Reading an antibody interface with ribosomal protein bS6

A protein surface built mostly from strands can present hydrophobic and charged side chains side by side. A binder has to cover the first kind while offering the second something in return for the water it displaces. That is the problem posed by this site on small ribosomal subunit protein bS6 from Clostridia.

Target sequence: MNKYESVIIVNPNIDEAGLKALEEKFTGLINENGKVESVENMGKKRLAYEIKKFKEGTYMLFNFEANPDSIKELERVYRITDDVIKFIVVRKED

The binder is an antibody Fv with a heavy chain (HC) and a light chain (LC), starting from: VH: QVQLVQSGAEVKKPGSSVKVSCKASGYTFGDYFIHWVRQAPGQGLEWMGIINARVDFTYYNQRFKGRVTITADESTSTAYMELSSLRSEDTAVYYCARSLGITSPFDYWGQGTLVTVSS VL: DIVMTQTPLSLSVTPGQPASISCRSSQSVEDKSGTNYLHWYLQKPGQSPQLLIYKASNRASGVPDRFSGSGSGTDFTLKISRVEAEDVGVYYCMQSFGAQATFGQGTKLEIK

Backbone model:
Amino acid sequence: MNKYESVIIVNPNIDEAGLKALEEKFTGLINENGKVESVENMGKKRLAYEIKKFKEGTYMLFNFEANPDSIKELERVYRITDDVIKFIVVRKED
Amino acid sequence: QVQLVQSGAEVKKPGSSVKVSCKASGYTFGDYFIHWVRQAPGQGLEWMGIINARVDFTYYNQRFKGRVTITADESTSTAYMELSSLRSEDTAVYYCARSLGITSPFDYWGQGTLVTVSS
Amino acid sequence: DIVMTQTPLSLSVTPGQPASISCRSSQSVEDKSGTNYLHWYLQKPGQSPQLLIYKASNRASGVPDRFSGSGSGTDFTLKISRVEAEDVGVYYCMQSFGAQATFGQGTKLEIK
């Protein structure tokens, strides 16, 4: 398994329950073929550019280990989740 | 031989803008992040923001309140930092630096670009 | 913002003597797996910063073994077992755990 980081930018208008549900959804997905090490809500931040009519977004950082083959599925699920306005997944060193 | 080469020193008047470039070589530009960090004379390091050109990811230090714009051109392997509405307190050396990921250390740094803001 | 606090801010050392620099974070920079996102840089006079230690305790390539890092959570230490003249400069800790990296104020190391 390899180490990864992922940041998602979430609809800033979602409530705490919705944010928790997204955290649980993506944590569950990662844990199917890996292990979540940490999840951090980094709070609402200004975006560099307006994305989908939002000038702000709520940032969540996932640190995890996963099978490389599962990363495409994670990215696909991010892409189809309406409240995820942007994401990145990066393989860490070692 | 990873290398980050920045544009030359600039002298600016208050209220104007500056755009500093950082040309990368020796690696695949889109595989890494570029950070911008500044250092006022005799002061410490202040992180300004981050970019990855391949996925069009950017993120800024909120202390700059929309005055900073970071861009990149993958075809030229060059990142840019533009700081607008310049004040005398923006006089600093501006560095670019590379990281593998968002939470990774900065392994290579540019030589720095002195920007002087004076009336 | 995670605030990074270094002590001392200035250090004067006789060559061959040890040196120790402390860095404290306002929040833990340790993830659930025990990885600490705390790094150390040296800025020699007139130069760009250079990476010394990453993830609390790992030496960067080409860094002499007289440099060592330790600590976890909120408390970190950089040690130089025997200071040499080339070690003069300003030492910075940096956290990369949050979305925004933050630096300590710096510790200036001088030779007596």

Numbering runs sequentially along each chain and follows no antibody scheme. Every structure and effect on binding described here is computed, not measured.

1. Q: The first mutant combines LC S33->W and LC F97->Y. The serine rests against target E37 and the phenylalanine against target E40. How would the pair change the predicted interaction?
A: It would weaken it, so the starting design stays. The mutant cannot be placed reliably on the target, leaving no contacts to explain the loss, and neither substitution can be blamed alone.

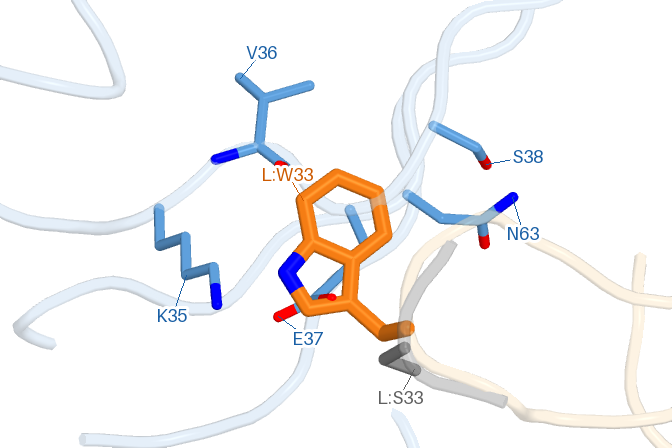
LC S33->W is overlaid on the earlier pose near target V36, E37 and S38, with the old side chain gray, the new one orange and the target's residues blue. Throughout, dashed lines are the polar contacts of just the one model drawn; a bond that most other predictions lack is treated as absent in the text.

2. Q: HC T58 only grazes target A48, Y49 and Y59. Is the HC T58->Y mutant predicted to bind worse than the best design so far?
A: No, they are comparable, and threonine stays. The tyrosine settles against target A48, but contact with so small a side chain seems to add little.

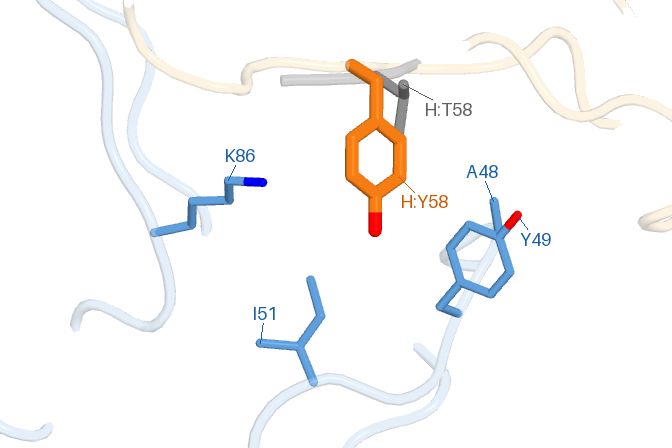
HC T58->Y is shown with target A48, Y49, I51 and K86.

3. Q: HC F33 lies against target I88 and V90. Would HC F33->W be expected to compromise the binder's hold?
A: Unlikely; the predicted hold is about the same, and phenylalanine is retained. Tryptophan keeps the contact with target I88 but not V90. Elsewhere HC F57 gains packing while HC Y60 and LC F97 lose some, so the changes may cancel.

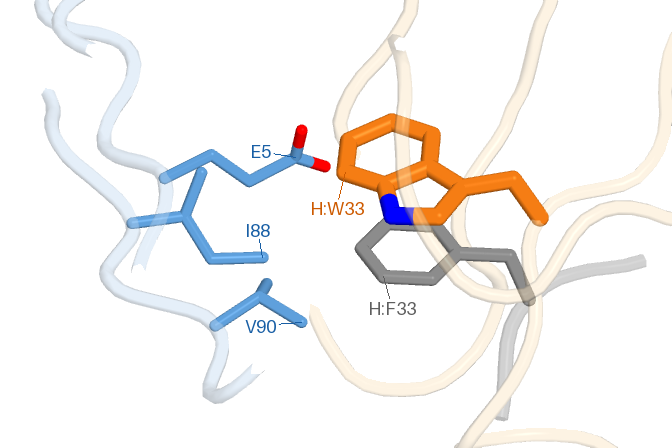
HC F33->W is shown with target E5, I88 and V90.

4. Q: HC F33 and HC V55 both touch target I88, and the phenylalanine also reaches target V90. How would HC F33->L together with HC V55->I change the modelled interaction?
A: It would weaken it, and neither is kept. No trustworthy pose emerges, so the cause is unclear and could lie with either substitution or both.

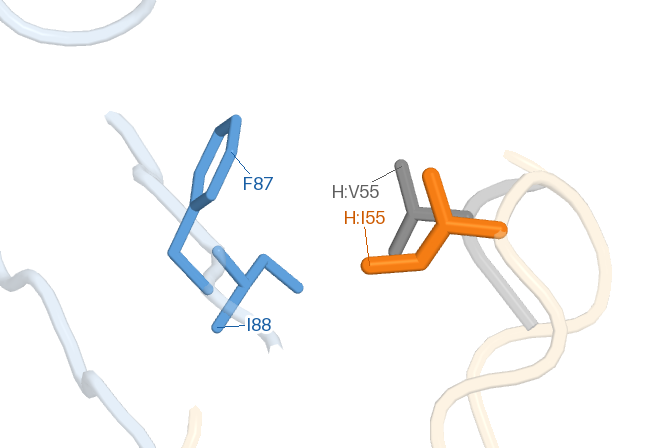
HC V55->I is overlaid on the earlier pose near target F87 and I88.

5. Q: HC V55, in CDR-H2, leans on target I88. Is the HC V55->L mutant predicted to bind worse than the best design so far?
A: No, it is better, and it is carried forward. Leucine still touches target I88, and its backbone now hydrogen-bonds to target K86. HC F57 and HC Y59 gain contacts too, although some packing is lost elsewhere. The longer side chain may seat this loop more snugly.

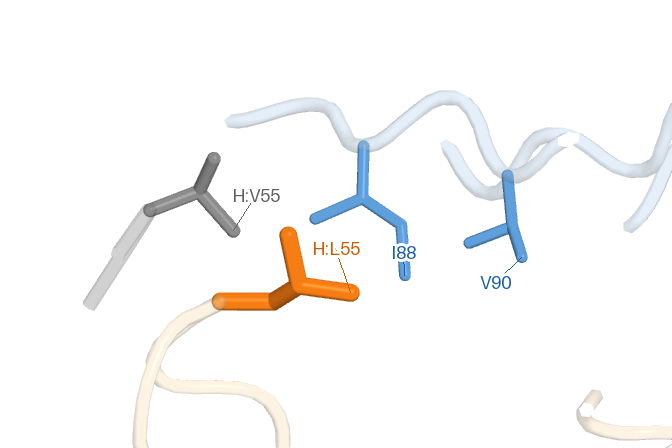
HC V55->L is shown with target I88 and V90.

6. Q: HC I102 touches target E5 and hydrogen-bonds to it through its backbone, while LC K32 pairs backbone to backbone with target E37. Would HC I102->Y with LC K32->N be expected to compromise the hold?
A: Yes, the predicted loss is large, and both are dropped. The tyrosine keeps the contacts with target E5 and adds target M42, while the asparagine bonds to the backbone of target E37. These contacts neither explain the loss nor single out a culprit.

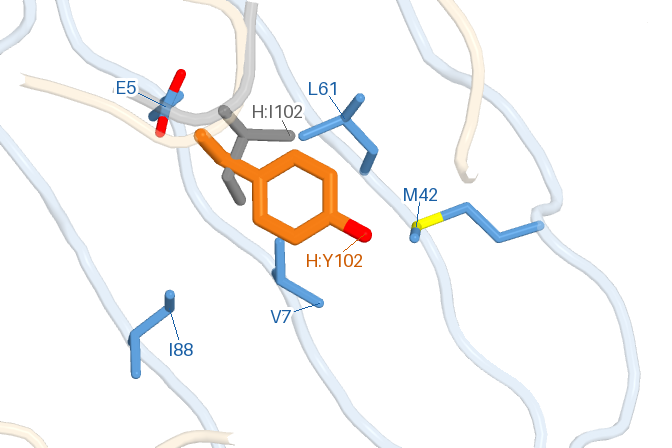
HC I102->Y is shown with target E5, V7, M42, L61 and I88.

7. Q: HC L55 contacts target I88 and, through its backbone, target K86. How would HC L55->Y change the predicted interaction?
A: It would strengthen it, making this the best design so far. The backbone bond to target K86 goes, but tyrosine spans both target I88 and V90. Its broad ring probably covers this hydrophobic patch more fully.

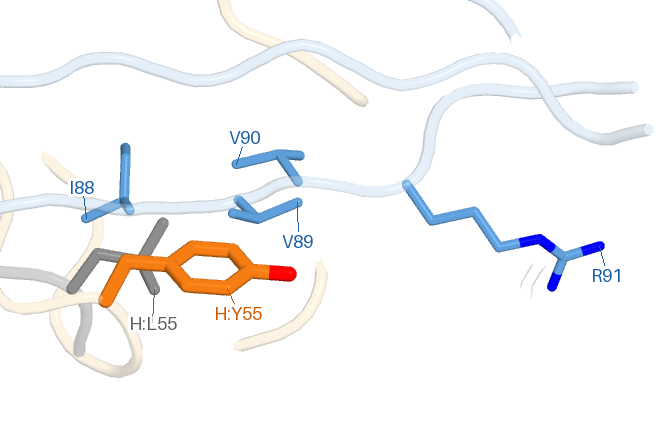
HC L55->Y is shown with target I88, V89, V90 and R91.

8. Q: HC Y55 lies across target I88 and V90. Is the HC Y55->N mutant predicted to bind worse than the best design so far?
A: Yes, worse, so tyrosine stays. Asparagine reaches only target I88, and neighbouring HC D56 loses its salt bridge to target K86. A short polar amide is probably a poor cover for hydrophobic side chains.

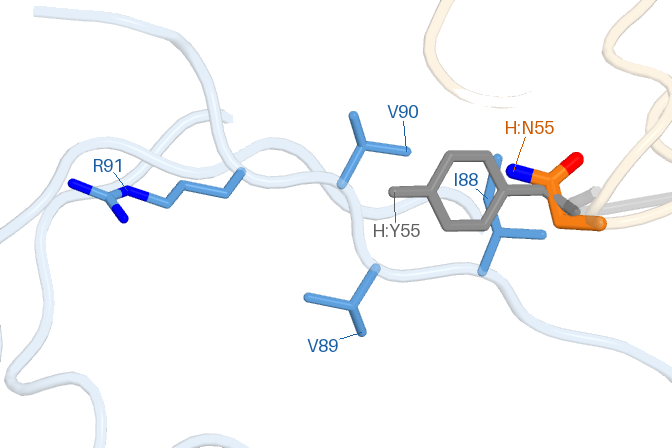
HC Y55->N is shown with target I88, V89, V90 and R91.

9. Q: Starting again from the ring on target I88 and V90, would HC Y55->S be expected to compromise the hold?
A: Yes, the predicted hold is far weaker, and serine is rejected. It touches target I88 and makes a backbone bond to target K86, but misses target V90. HC D56 also loses its hydrogen bond and salt bridge to target K86. Serine probably offers too little surface to fill the space.

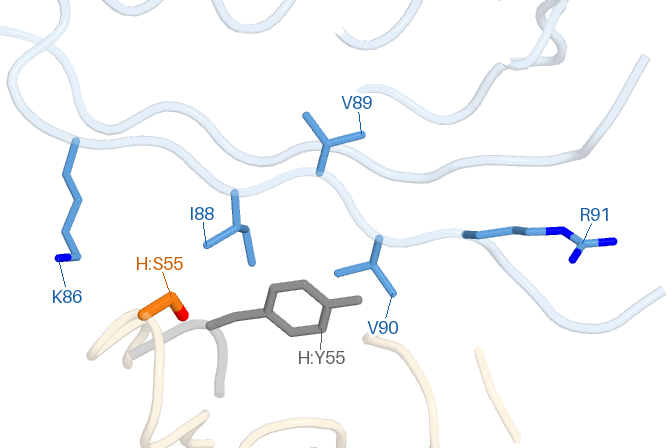
HC Y55->S is shown with target K86, I88 and V90.

10. Q: In the best design so far, HC T58 rests on target A48. How would HC T58->N change the modelled interaction?
A: It likely wouldn't change it, and threonine remains. Asparagine just brushes target A48 and Y59, while the LC gains hydrogen bonds and the HC loses some contacts. Since tyrosine is also tolerated, this side chain seems to matter little.

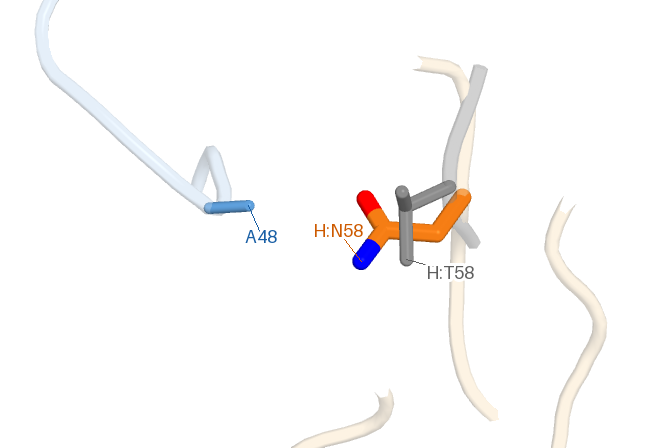
HC T58->N is shown with target A48.

11. Q: HC Y59 nestles among target M42, K45 and the target's own Y59. Is the HC Y59->L mutant predicted to bind worse than the best design so far?
A: No, they are comparable, and tyrosine is kept. Leucine meets the same target residues, suggesting that hydrophobic bulk serves here with or without a ring.

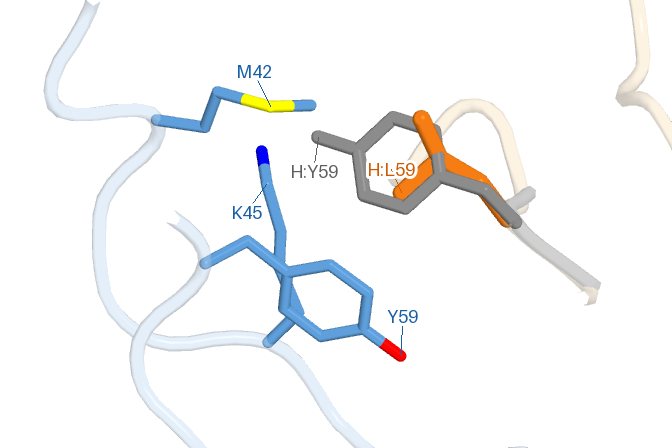
HC Y59->L is shown with target M42, K45 and Y59.

12. Q: HC T103, in CDR-H3, hydrogen-bonds to target E5 and K92 with its hydroxyl, and to target E5 with its backbone. Would HC T103->N be expected to compromise the hold?
A: Yes, the predicted hold loosens, so threonine stays. Asparagine keeps the backbone bond but turns its side chain to bond with target N63, and LC Y37 loses its bond to target K92. The new partner apparently cannot make up for the link between two charged residues.

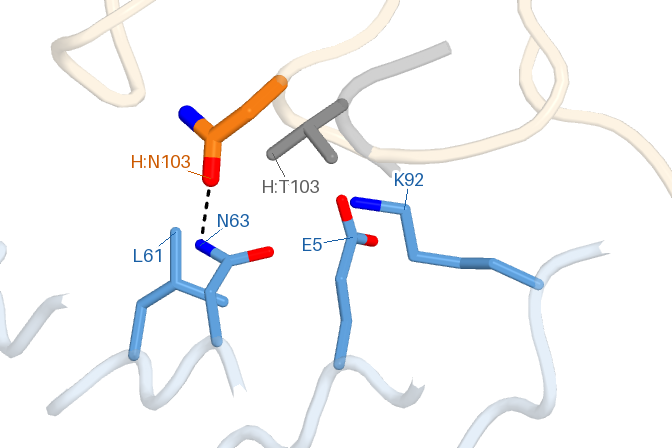
HC T103->N is shown with target E5, L61, N63 and K92.

13. Q: LC D31 sits against target E37, bringing two negative charges close together. How would LC D31->N change the predicted interaction?
A: It would weaken it, and aspartate is retained. Asparagine removes the like-charge pairing and hydrogen-bonds to target E37 while staying packed against it. That looks favorable, so the contacts do not account for the result.

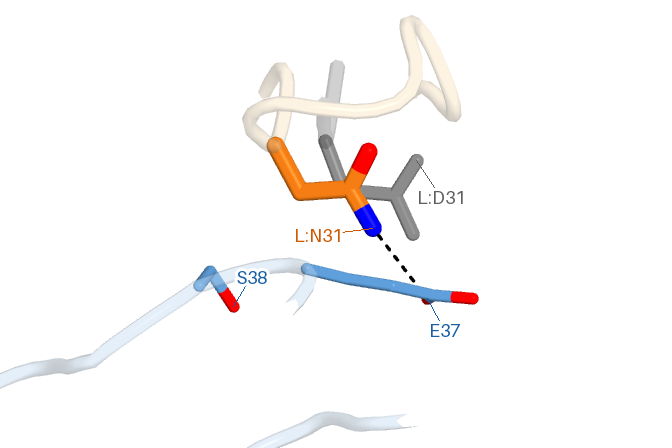
LC D31->N is shown with target E37 and S38.

14. Q: HC Y59 contacts target M42, K45 and Y59. Is the HC Y59->P mutant predicted to bind worse than the best design so far?
A: Yes, worse, and it is set aside. Proline touches only target Y59 and the pose shifts, with HC Y55 gaining hydrogen bonds but leaving target V90. Proline lacks the reach of tyrosine or leucine and constrains the backbone, either of which could be responsible.

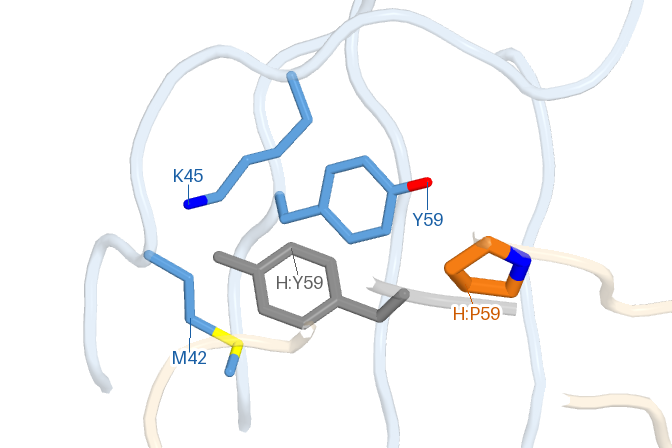
HC Y59->P is shown with target M42, K45 and Y59.

15. Q: HC G101 scarcely reaches target E5, and LC G98 only skims target E40 and L61. Would HC G101->S with LC G98->K be expected to compromise the hold?
A: Unlikely; the predicted hold tightens greatly, and both are carried forward. The serine touches and hydrogen-bonds to target E5, and the lysine lies against target E40. HC F57, Y59 and I102 gain contacts, while HC D56 loses its salt bridge. Both new side chains plausibly suit their acidic neighbours, but the credit cannot be divided between them.

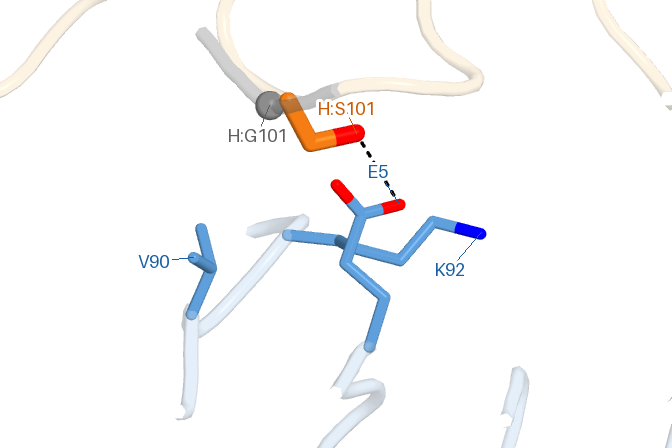
HC G101->S is shown with target E5, V90 and K92.

16. Q: HC S101 offers its hydroxyl to target E5. How would HC S101->D change the modelled interaction?
A: It would weaken it greatly, so serine stays. Aspartate touches target E5 and K92, but the hydrogen bond gives way to two carboxylates at close range, which probably repel each other. The salt bridge from LC K55 to target E93 is lost as well.

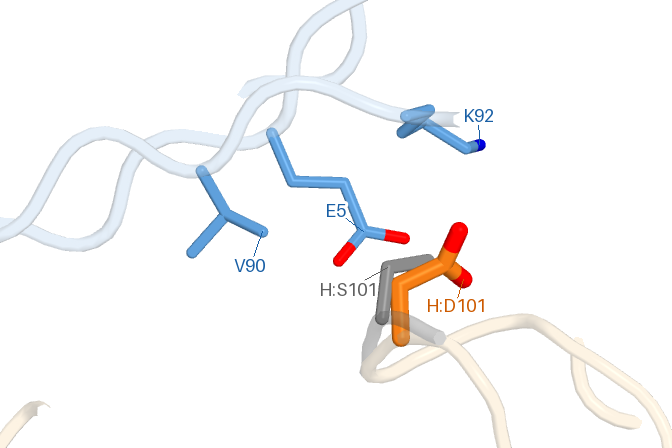
HC S101->D is shown with target E5, V90 and K92.

17. Q: The hydroxyl of HC T103 links target E5 and K92. Is the HC T103->E mutant predicted to bind worse than the best design so far?
A: Yes, worse, and threonine remains. Glutamate forms a salt bridge with target K92 and a hydrogen bond with target N63, but puts its charge beside target E5. Like asparagine, it gives up the side-chain bond to target E5, which may be the shared cause.

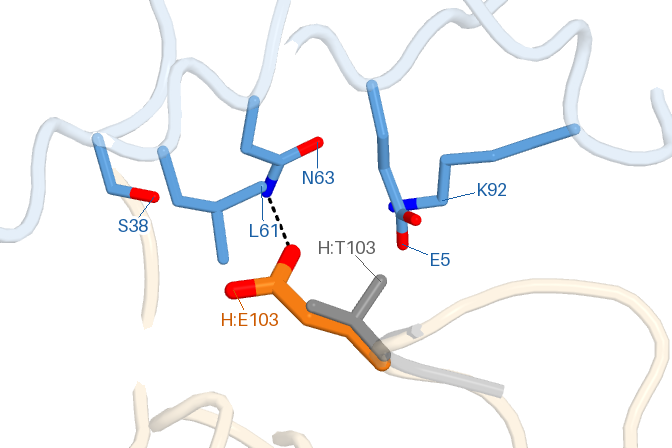
HC T103->E is shown with target E5, L61, N63 and K92.

18. Q: LC Q100, in CDR-L3, has no lasting contact with the target. Would LC Q100->N be expected to compromise the hold?
A: Unlikely; the predicted hold stays about the same, and glutamine is kept. Asparagine finds no steady partner either, which probably explains why shortening the side chain matters so little.

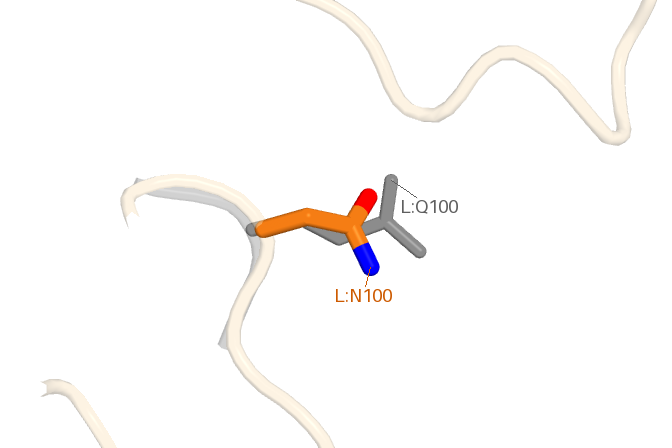
LC Q100->N is shown with no target residue near enough to draw.

The best design overall differs from the start by HC V55->Y, HC G101->S and LC G98->K. It is predicted to bind far better than the starting design, and its interface is modelled with confidence.

Final sequence: VH: QVQLVQSGAEVKKPGSSVKVSCKASGYTFGDYFIHWVRQAPGQGLEWMGIINARYDFTYYNQRFKGRVTITADESTSTAYMELSSLRSEDTAVYYCARSLSITSPFDYWGQGTLVTVSS VL: DIVMTQTPLSLSVTPGQPASISCRSSQSVEDKSGTNYLHWYLQKPGQSPQLLIYKASNRASGVPDRFSGSGSGTDFTLKISRVEAEDVGVYYCMQSFKAQATFGQGTKLEIK

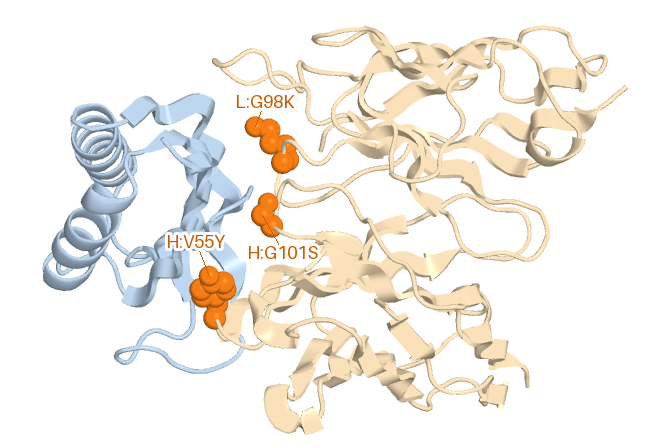
The whole final complex is shown with the target pale blue, the binder pale orange and the side chains that differ from the start as orange spheres.

On the hydrophobic part of this target, the predictions favor a large side chain at HC 55 that covers both target I88 and V90. Tyrosine does best of those tried, and small polar residues fall well short. At HC 59, either tyrosine or leucine supplies the bulk to meet target M42, K45 and Y59, whereas proline is disfavored. HC 58 and LC 100 are indifferent to the substitutions tried, and HC 33 accepts tryptophan as well as phenylalanine.

Around target E5, the predictions favor small hydroxyl-bearing side chains: serine at HC 101 and threonine at HC 103, which also reaches target K92. They disfavor an acid at either position and asparagine at HC 103. Lysine at LC 98, beside target E40, is favored in combination with HC S101, and HC I102 and LC K32 fare much better than their joint replacement. Like charges need judging site by site, since next to target E37 the predictions prefer aspartate to asparagine at LC 31.